# Antibody design against a DUF2188 domain-containing protein

The target is a DUF2188 domain-containing protein from Micrococcaceae.

Target sequence: MASAHVVPSGSMWLVKVNSVERSRHFTQDAAWDAARDYLAANGGGELNIHGMNGAIRAKDTIYPGNDPRNTRG

Starting Fv, numbered sequentially along each chain: VH: QVQLQESGPGLVKPSETLSLTCTVSGGSVSSRFWSWIRQPPGKGLEWIGYIRRGRYIKYNPSLRSRVTISVDTSKNQFSLKLSSVTAADTAVYYCARDRDGGNRVGGDFAIWGQGTMVTVSS VL: DIQMTQSPSSLSASVGDRVTITCQASQDIYDNLNWYQQKPGKAPKLLIYDATSLETGVPSRFSGSGSGTDFTFTISSLQPEDIATYYCQQFLTIEYTFGLGTKVDIK

Modelled complex:
């Protein structure tokens, strides 16, 4: 199970999975969506959304996309 | 500014499906977090679930097997269905939206509807 | 899920008194805590977000403090219109959970 983080970086928002930057986005929402979609497509994992001060503001468990417990979001 | 209004039947028979609609004005249901929250008489608040950005749904695990949240973007509405209701589902049901602000988190319920009482009774 | 233990369940105080309500989370939630006021027959109203930040339009007699697991909500000088039930709520995990509430009355 992977660990994904959506973190601010200047005016951008990064998606980091297991400490590796996977993508950059102009908004937190776009990064959130990308991180969630990545986890769902790649076996699920923990999604951590950071605020502007770097502190975690939301934690969510993402199940694989075909999981009957599907709570995508 | 943004306003929310719950609508639906106030009385539901046991084993049937509770169905409510929240009508959004002054904003778009396709952005932000839109939640259903309920409160049994004399008791505390329980988050039921949300729809985020008109697409992504999350449910309270305790209710997930009986809950469906959906959106109708053409009517700017989102809806709740709760199946197989019992007396324990008697509550005031609220729709709510997250706070305006820089941090985009779904659990800071700043805008609420007035609430609608749903009684489950035979 | 994260359990929120709120104290006391009720209290009575005089107009002008300082009122303090506490909330304890079952695990570290950092500052991911809100306080709501609910008057009879009305929807809850967000007063304090992120543990300490005052929502727009909320009187300055209301304040919040704390982080981690222990949080405090204070009304510096109780007014008659503050009769209500107050709830804390964590938002670190998506399964958002509320405290059971504190009913505040004027004696």
């Amino acid at each position: 199970m992977a660990s994904a983080h959506v973190v601010p970086s200047g005016s951008m928002w990064l998606v980091k999975v297991n400490s590796v930057e996977r993508s950059r986005h102009f908004t937190q929402d776009a990064a959130w969506d990308a991180a969630r979609d990545y986890l769902a497509a790649n076996g699920g994992g923990e999604l951590n959304i950071h605020g502007m001060n770097g502190a975690i503001r939301a934690k969510d468990t993402i199940y694989p996309g075909n999981d009957p417990r599907n709570t995508r979001g | 500014q943004v306003q929310l209004q719950e609508s639906g039947p106030g009385l539901v028979k046991p084993s049937e499906t509770l169905s409510l609609t929240c009508t959004v004005s002054g904003g778009s249901v396709s952005s932000r977090f839109w939640s259903w929250i309920r409160q049994p008489p004399g008791k505390g608040l329980e988050w039921i679930g949300y729809i985020r950005r008109g697409r992504y749904i999350k449910y309270n695990p305790s209710l997930r097997s009986r809950v469906t949240i959906s959106v109708d973007t053409s009517k700017n509405q989102f809806s709740l269905k709760l199946s197989s209701v019992t007396a324990a589902d008697t509550a005031v049901y609220y729709c709510a939206r997250d706070r305006d602000g820089g941090n985009r988190v779904g659990g800071d319920f700043a805008i609420w509807g007035q609430g609608t009482m749903v009684t489950v009774s035979s | 899920d994260i359990q929120m233990t709120q104290s006391p369940s009720s209290l009575s105080a005089s107009v002008g008194d300082r009122v303090t309500i506490t909330c304890q989370a079952s695990q570290d939630i950092y500052d991911n805590l809100n306080w709501y006021q609910q008057k009879p027959g009305k929807a809850p109203k967000l007063l304090i977000y992120d543990a300490t930040s005052l929502e727009t339009g909320v009187p300055s007699r209301f304040s919040g403090s704390g982080s981690g697991t222990d949080f405090t909500f204070t009304i510096s000088s109780l007014q008659p219109e503050d009769i209500a039930t107050y709830y804390c709520q964590q938002f670190l995990t998506i399964e958002y959970t509320f405290g059971l509430g504190t009913k505040v009355d004027i004696k």

None of these antibodies has been made or assayed, so every structure and binding effect is a prediction.

## 1. VH Tyr56 to Glu

What happens when VH Tyr56, in CDR-H2, becomes Glu?

Prediction: binding is weaker than for the starting design, which remains the reference. The tyrosine lies against Asp33 and Arg36 on the target's helix. Glutamate forms a salt bridge with Arg36, but also brings its negative charge near the target's Asp33 and Asp60, and that repulsion probably outweighs the gain. Nearby, VH Arg52 gains a hydrogen bond to the backbone of target Asp29, while VH Lys58 loses its own to the backbone of Thr61.

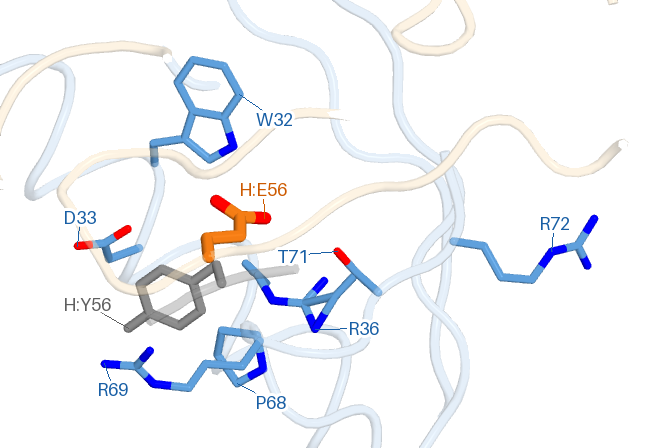
VH Tyr56 to Glu near target Trp32, Asp33 and Arg36, with the old side chain gray, the new one orange and target residues blue. These views use one predicted model apiece and draw its polar contacts as dashes; some don't hold up in repeat predictions, and the text doesn't count them.

## 2. VL Ile94 to Leu

Does exchanging VL Ile94 in CDR-L3 for its isomer, Leu, make a difference?

Prediction: the mutant binds more strongly and becomes the reference. Isoleucine rests against the target's Asp60 alone, whereas leucine also reaches Trp32 and Ala58. Moving the branch one carbon farther from the backbone seems to fit the same hydrophobic bulk better between the target's helix and strand. The gain comes even though VH Lys58 loses its hydrogen bond to target Thr61.

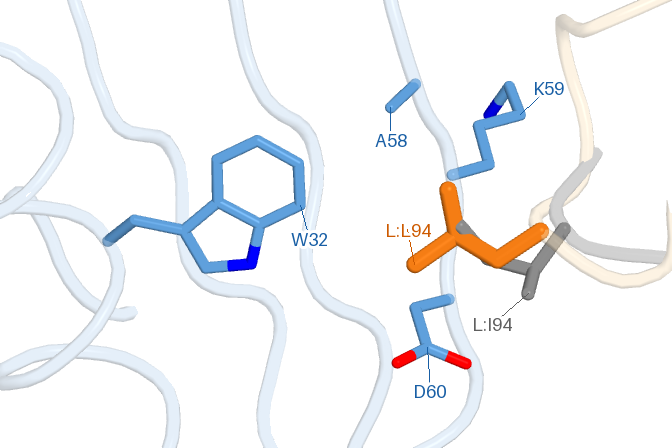
VL Ile94 to Leu, with target Trp32, Ala58, Lys59 and Asp60.

## 3. VL Asn32 to Val

How does the antibody respond to Val in place of VL Asn32, in CDR-L1?

Prediction: binding strengthens, and this mutant takes over as the reference. Asparagine hydrogen-bonds to the target's Arg57 and to the backbone of Ile56. Valine gives up those bonds and simply lies against Arg57. In addition, VL Phe91 loses contact with target Arg57, and VL Leu94 with Trp32.

The contacts alone do not account for the improvement. One possibility is that asparagine's hydrogen bonds barely repay the cost of stripping water from its amide.

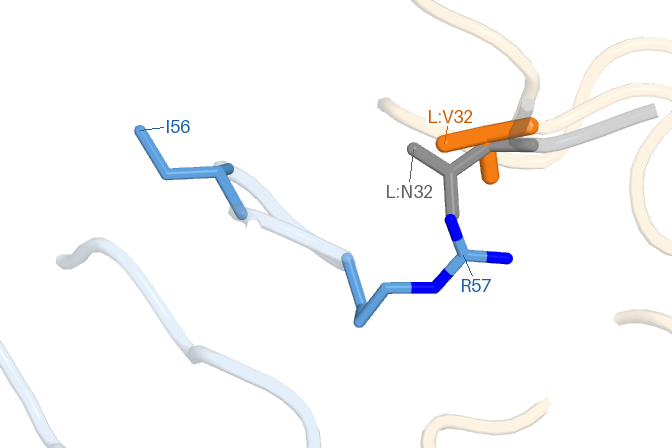
VL Asn32 to Val, beside target Ile56 and Arg57.

## 4. VL Val32 to Pro

And if VL Val32 is then changed to Pro?

Prediction: proline weakens binding, so valine stays. Both side chains touch the target's Arg57, but with proline the neighboring VL Asp31 loses its salt bridge to that arginine. Farther away, VH Tyr59 loses contact with target Thr71. Proline restricts the backbone and has no amide hydrogen, so it may bend CDR-L1 out of the shape that presents Asp31.

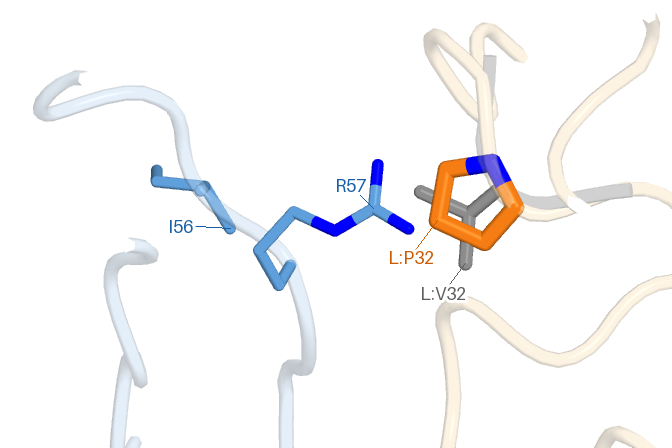
VL Val32 to Pro, beside target Ile56 and Arg57.

## 5. VL Thr93 to Ile

What follows from replacing VL Thr93, in CDR-L3, with Ile?

Prediction: stronger binding makes this mutant the new reference. Threonine only grazes the target's Lys59, while isoleucine settles against it. Lysine has a long hydrocarbon stem beneath its charged tip, which plausibly suits a larger, nonpolar neighbor.

Surrounding adjustments may also contribute. VL Tyr30 now meets target Ile56, VL Leu94 gains contact with Ala58, and VH Lys58 recovers its hydrogen bond to Thr61, although VL Val32 slips off Arg57.

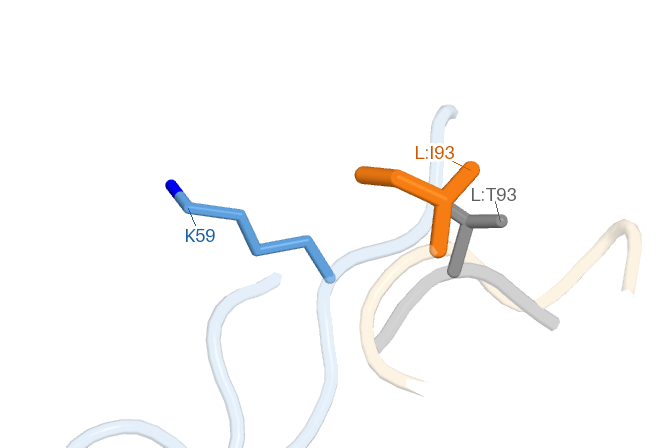
VL Thr93 to Ile, next to target Lys59.

## 6. VH Tyr56 to Arg

Returning to VH Tyr56, what does a positively charged Arg do?

Prediction: this mutant is the weaker binder, and tyrosine is kept. In the current reference, tyrosine lies against the target's Asp33 and Arg36 and hydrogen-bonds to Asp37. Arginine makes salt bridges with Asp33 and Asp37 and reaches Arg72 and Gly73, but it sits close to the like-charged Arg36. The loop's other contacts shift too: VH Arg55 gains a salt bridge to target Asp33 while VH Arg53 loses its own.

Glu and Arg each meet a like charge here, which suggests that this mixed patch prefers a neutral residue.

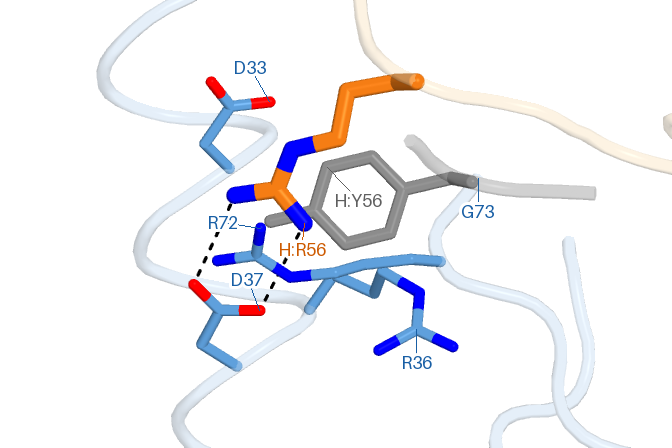
VH Tyr56 to Arg, with target Asp33, Arg36, Asp37, Arg72 and Gly73.

## 7. VL Leu94 to Phe

What is the effect of an aromatic Phe in place of VL Leu94?

Prediction: binding is much weaker, and the reference keeps leucine. Leucine contacts the target's Ala58 and Asp60, and its backbone hydrogen-bonds to that of Lys59. Phenylalanine retains only the Asp60 contact. Next door, VL Ile93 loses its hold on target Lys59, and VH Arg53 trades its salt bridge with Asp29 for a bond to that residue's backbone. The rigid ring is probably too bulky, pushing CDR-L3 off the target's strand.

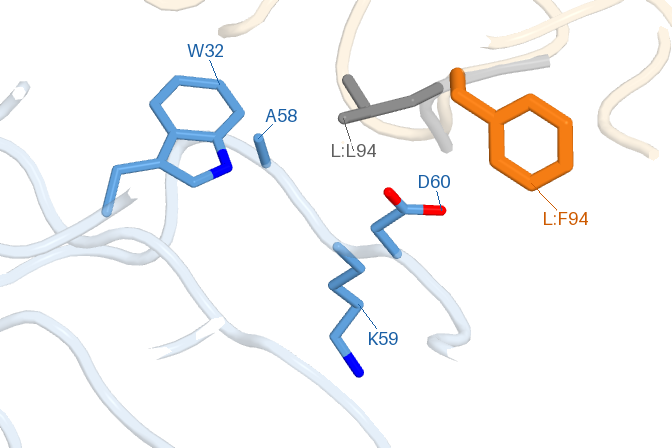
VL Leu94 to Phe, with target Trp32, Ala58, Lys59 and Asp60.

## 8. VH Val105 to Ile

In CDR-H3, does it matter if VH Val105 grows to Ile?

Prediction: binding is essentially unchanged, so valine is retained. Valine touches the target's Trp32 and Arg57, and isoleucine touches Arg57 and Ala58. The added carbon appears to exchange one nonpolar contact for another without improving the overall fit.

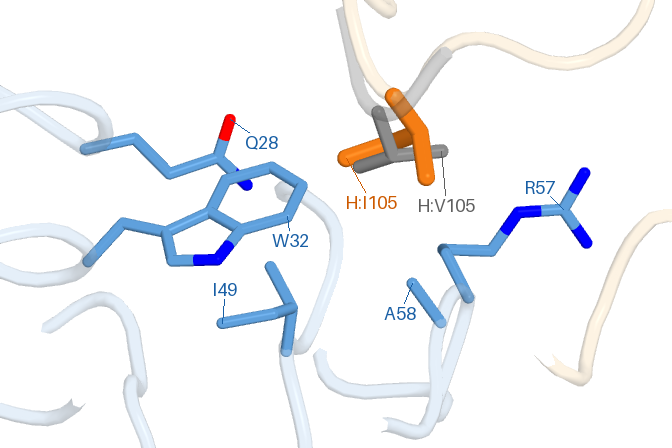
VH Val105 to Ile, near target Trp32, Arg57 and Ala58.

## 9. VL Leu92 to Phe

How does Phe fare in place of VL Leu92, in CDR-L3?

Prediction: the mutant binds about as well as the reference, which stands. Leucine lies along the target's Ala58 and Lys59, with a backbone-to-backbone hydrogen bond to Lys59. Phenylalanine preserves all of this and extends to Ile56 and Arg57. VL Val32 also regains contact with target Arg57, and VL Leu94 with Trp32. There seems to be room for a ring here, but a broader footprint need not mean tighter binding.

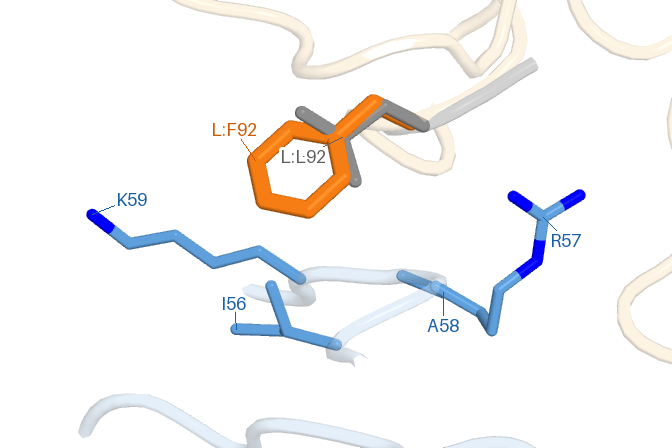
VL Leu92 to Phe, along target Ile56, Arg57, Ala58 and Lys59.

## 10. VL Leu92 to Tyr

What if VL Leu92 becomes Tyr instead?

Prediction: weaker binding leaves leucine in place. Tyrosine reaches the same target residues as phenylalanine, Ile56 through Lys59, and keeps the backbone hydrogen bond. This time, however, VL Tyr30 loses contact with target Ile56. Since Phe is tolerated, the hydroxyl is the likely cause: it finds no hydrogen-bond partner on the target and may crowd its neighbors.

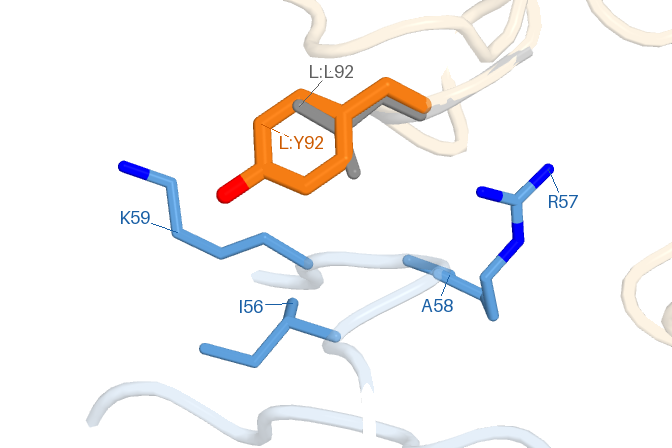
VL Leu92 to Tyr, along target Ile56, Arg57, Ala58 and Lys59.

## 11. VH Phe33 to Val

What comes of changing VH Phe33, in CDR-H1, to the smaller Val?

Prediction: the replacement weakens binding and is set aside. Phenylalanine rests on the target's Trp32, whereas valine makes no lasting contact with the target. VH Val105 also loses touch with target Arg57, and VH Lys58 loses its hydrogen bond to Thr61 while moving against Asp60. Valine is hydrophobic, but apparently too short to cover the tryptophan.

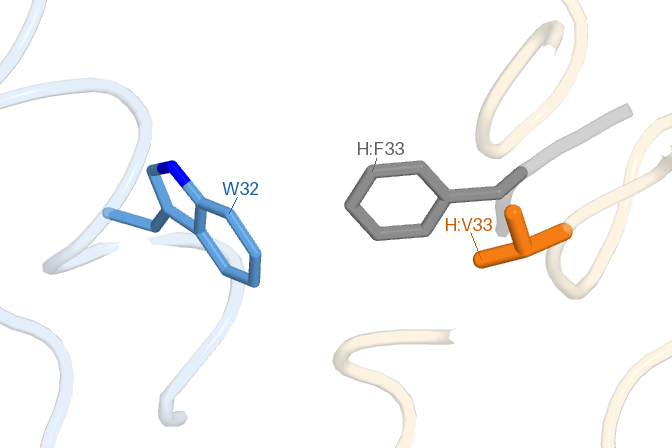
VH Phe33 to Val, with target Trp32.

## 12. VH Arg53 to Leu

Suppose VH Arg53, in CDR-H2, becomes Leu: how does binding respond?

Prediction: it becomes far weaker, and arginine stays. Arginine lies against the target's Asp29 and forms salt bridges with Asp29 and Asp33, which sit a turn apart on the helix. Leucine still touches Asp29 but cannot pair with either charge. The hydrogen bond from VH Lys58 to target Thr61 disappears as well. Losing the positive partner for this acidic patch most likely explains the large drop.

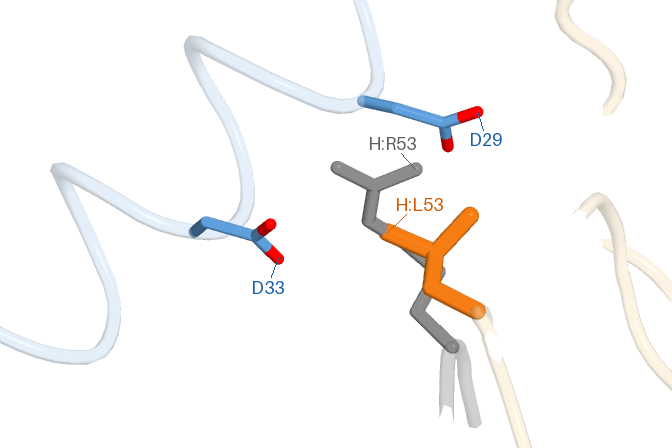
VH Arg53 to Leu, facing target Asp29 and Asp33.

## 13. VH Arg53 to Lys

Can Lys, which keeps the charge, stand in for VH Arg53?

Prediction: binding is weaker, though the drop is smaller than with leucine, and the reference is unchanged. Lysine keeps the salt bridges to the target's Asp29 and Asp33, and VL even picks up contacts with target Trp32, Ile56 and Arg57. The pattern of contacts therefore does not explain the loss. Arginine's broad, flat guanidinium group may span the aspartates with better geometry than lysine's compact amino group.

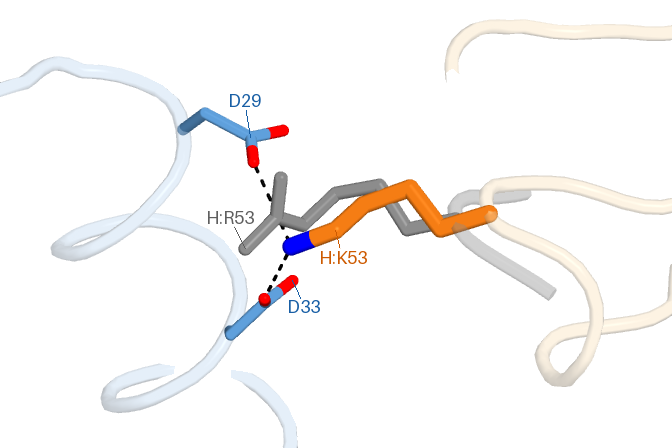
VH Arg53 to Lys, facing target Asp29 and Asp33.

## 14. VH Tyr50 to Asn

What does Asn do in place of VH Tyr50, at the start of CDR-H2?

Prediction: this mutant binds more weakly, so tyrosine remains. The tyrosine only brushes the target's Asp60, and asparagine has no persistent target contact. So small a change hardly explains the result. The ring may instead help support the binding loops from within the antibody.

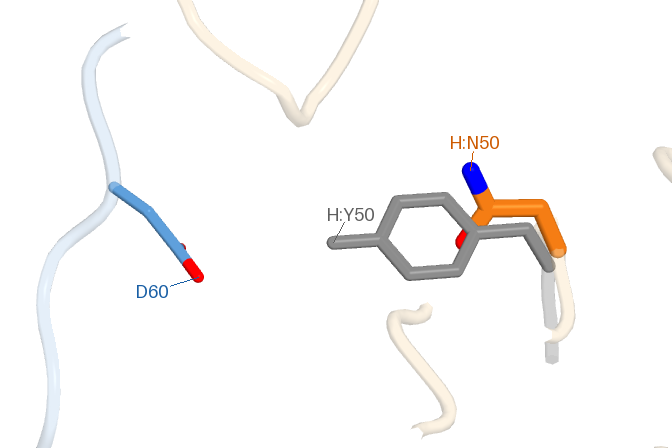
VH Tyr50 to Asn, with target Asp60.

## 15. VH Ile51 to Asn

What happens when the adjacent VH Ile51 becomes Asn?

Prediction: binding is much weaker, and isoleucine is kept. Neither residue maintains contact with the target. Elsewhere the mutant actually gains a salt bridge from VH Arg55 to target Asp33 and a contact from VL Val32 to Arg57, so the cause probably lies inside the antibody. This isoleucine usually points inward beneath CDR-H2, where a polar amide could unsettle the loop carrying VH Arg52, Arg53 and Tyr56.

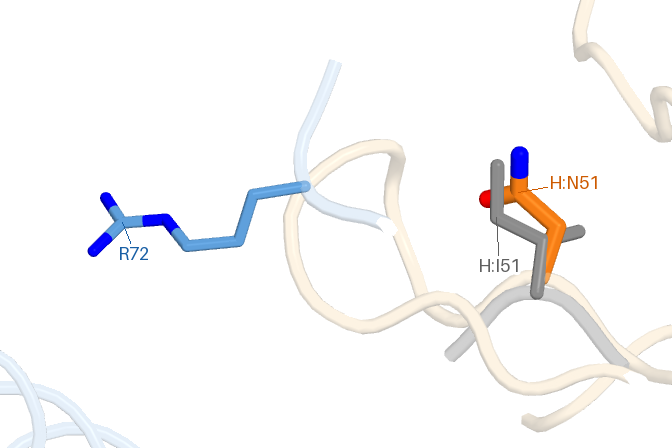
VH Ile51 to Asn, with target Arg72.

## The best design and what the target wants

The best design is mutant 5, which combines VL Ile94 to Leu, Asn32 to Val and Thr93 to Ile with an unchanged VH. It is predicted to bind much more strongly than the starting antibody, and its interface is modelled with confidence.

Final sequence: VH: QVQLQESGPGLVKPSETLSLTCTVSGGSVSSRFWSWIRQPPGKGLEWIGYIRRGRYIKYNPSLRSRVTISVDTSKNQFSLKLSSVTAADTAVYYCARDRDGGNRVGGDFAIWGQGTMVTVSS VL: DIQMTQSPSSLSASVGDRVTITCQASQDIYDVLNWYQQKPGKAPKLLIYDATSLETGVPSRFSGSGSGTDFTFTISSLQPEDIATYYCQQFLILEYTFGLGTKVDIK

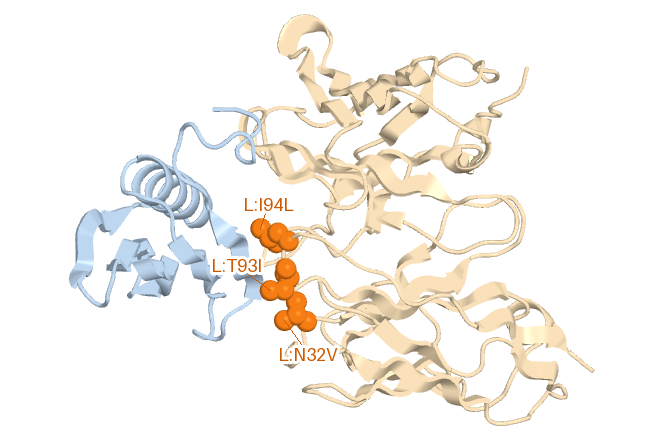
The whole final complex, with the target pale blue, the antibody pale orange and side chains that differ from the start shown as orange spheres.

On the target's helix, the predictions favor positive charge opposite Asp29 and Asp33, supplied by VH Arg52 and Arg53, with Arg preferred over Lys at 53. Target Trp32 is best covered by a large nonpolar side chain such as VH Phe33, assisted by Val or Ile at VH 105. The mixed charges of Asp33, Arg36 and Asp37 suit the neutral VH Tyr56.

Along the target's strand, they favor aliphatic residues at VL 92 to 94: Leu, Ile and Leu pack against Ala58 through Asp60 while their backbone pairs with that of Lys59. Phe is tolerated at VL 92, and Val is preferred at VL 32. Salt bridges from VL Asp31 and Asp50 to target Arg57, and from VH Lys58 to target Asp60, flank this patch, although no mutant tests them directly.

The predictions argue against either charge at VH 56, losing the charge at VH 53, shrinking VH Phe33, and placing Pro at VL 32, Tyr at VL 92 or Phe at VL 94. They also favor keeping VH Tyr50 and Ile51, which seem to support the binding site while making little or no contact with the target.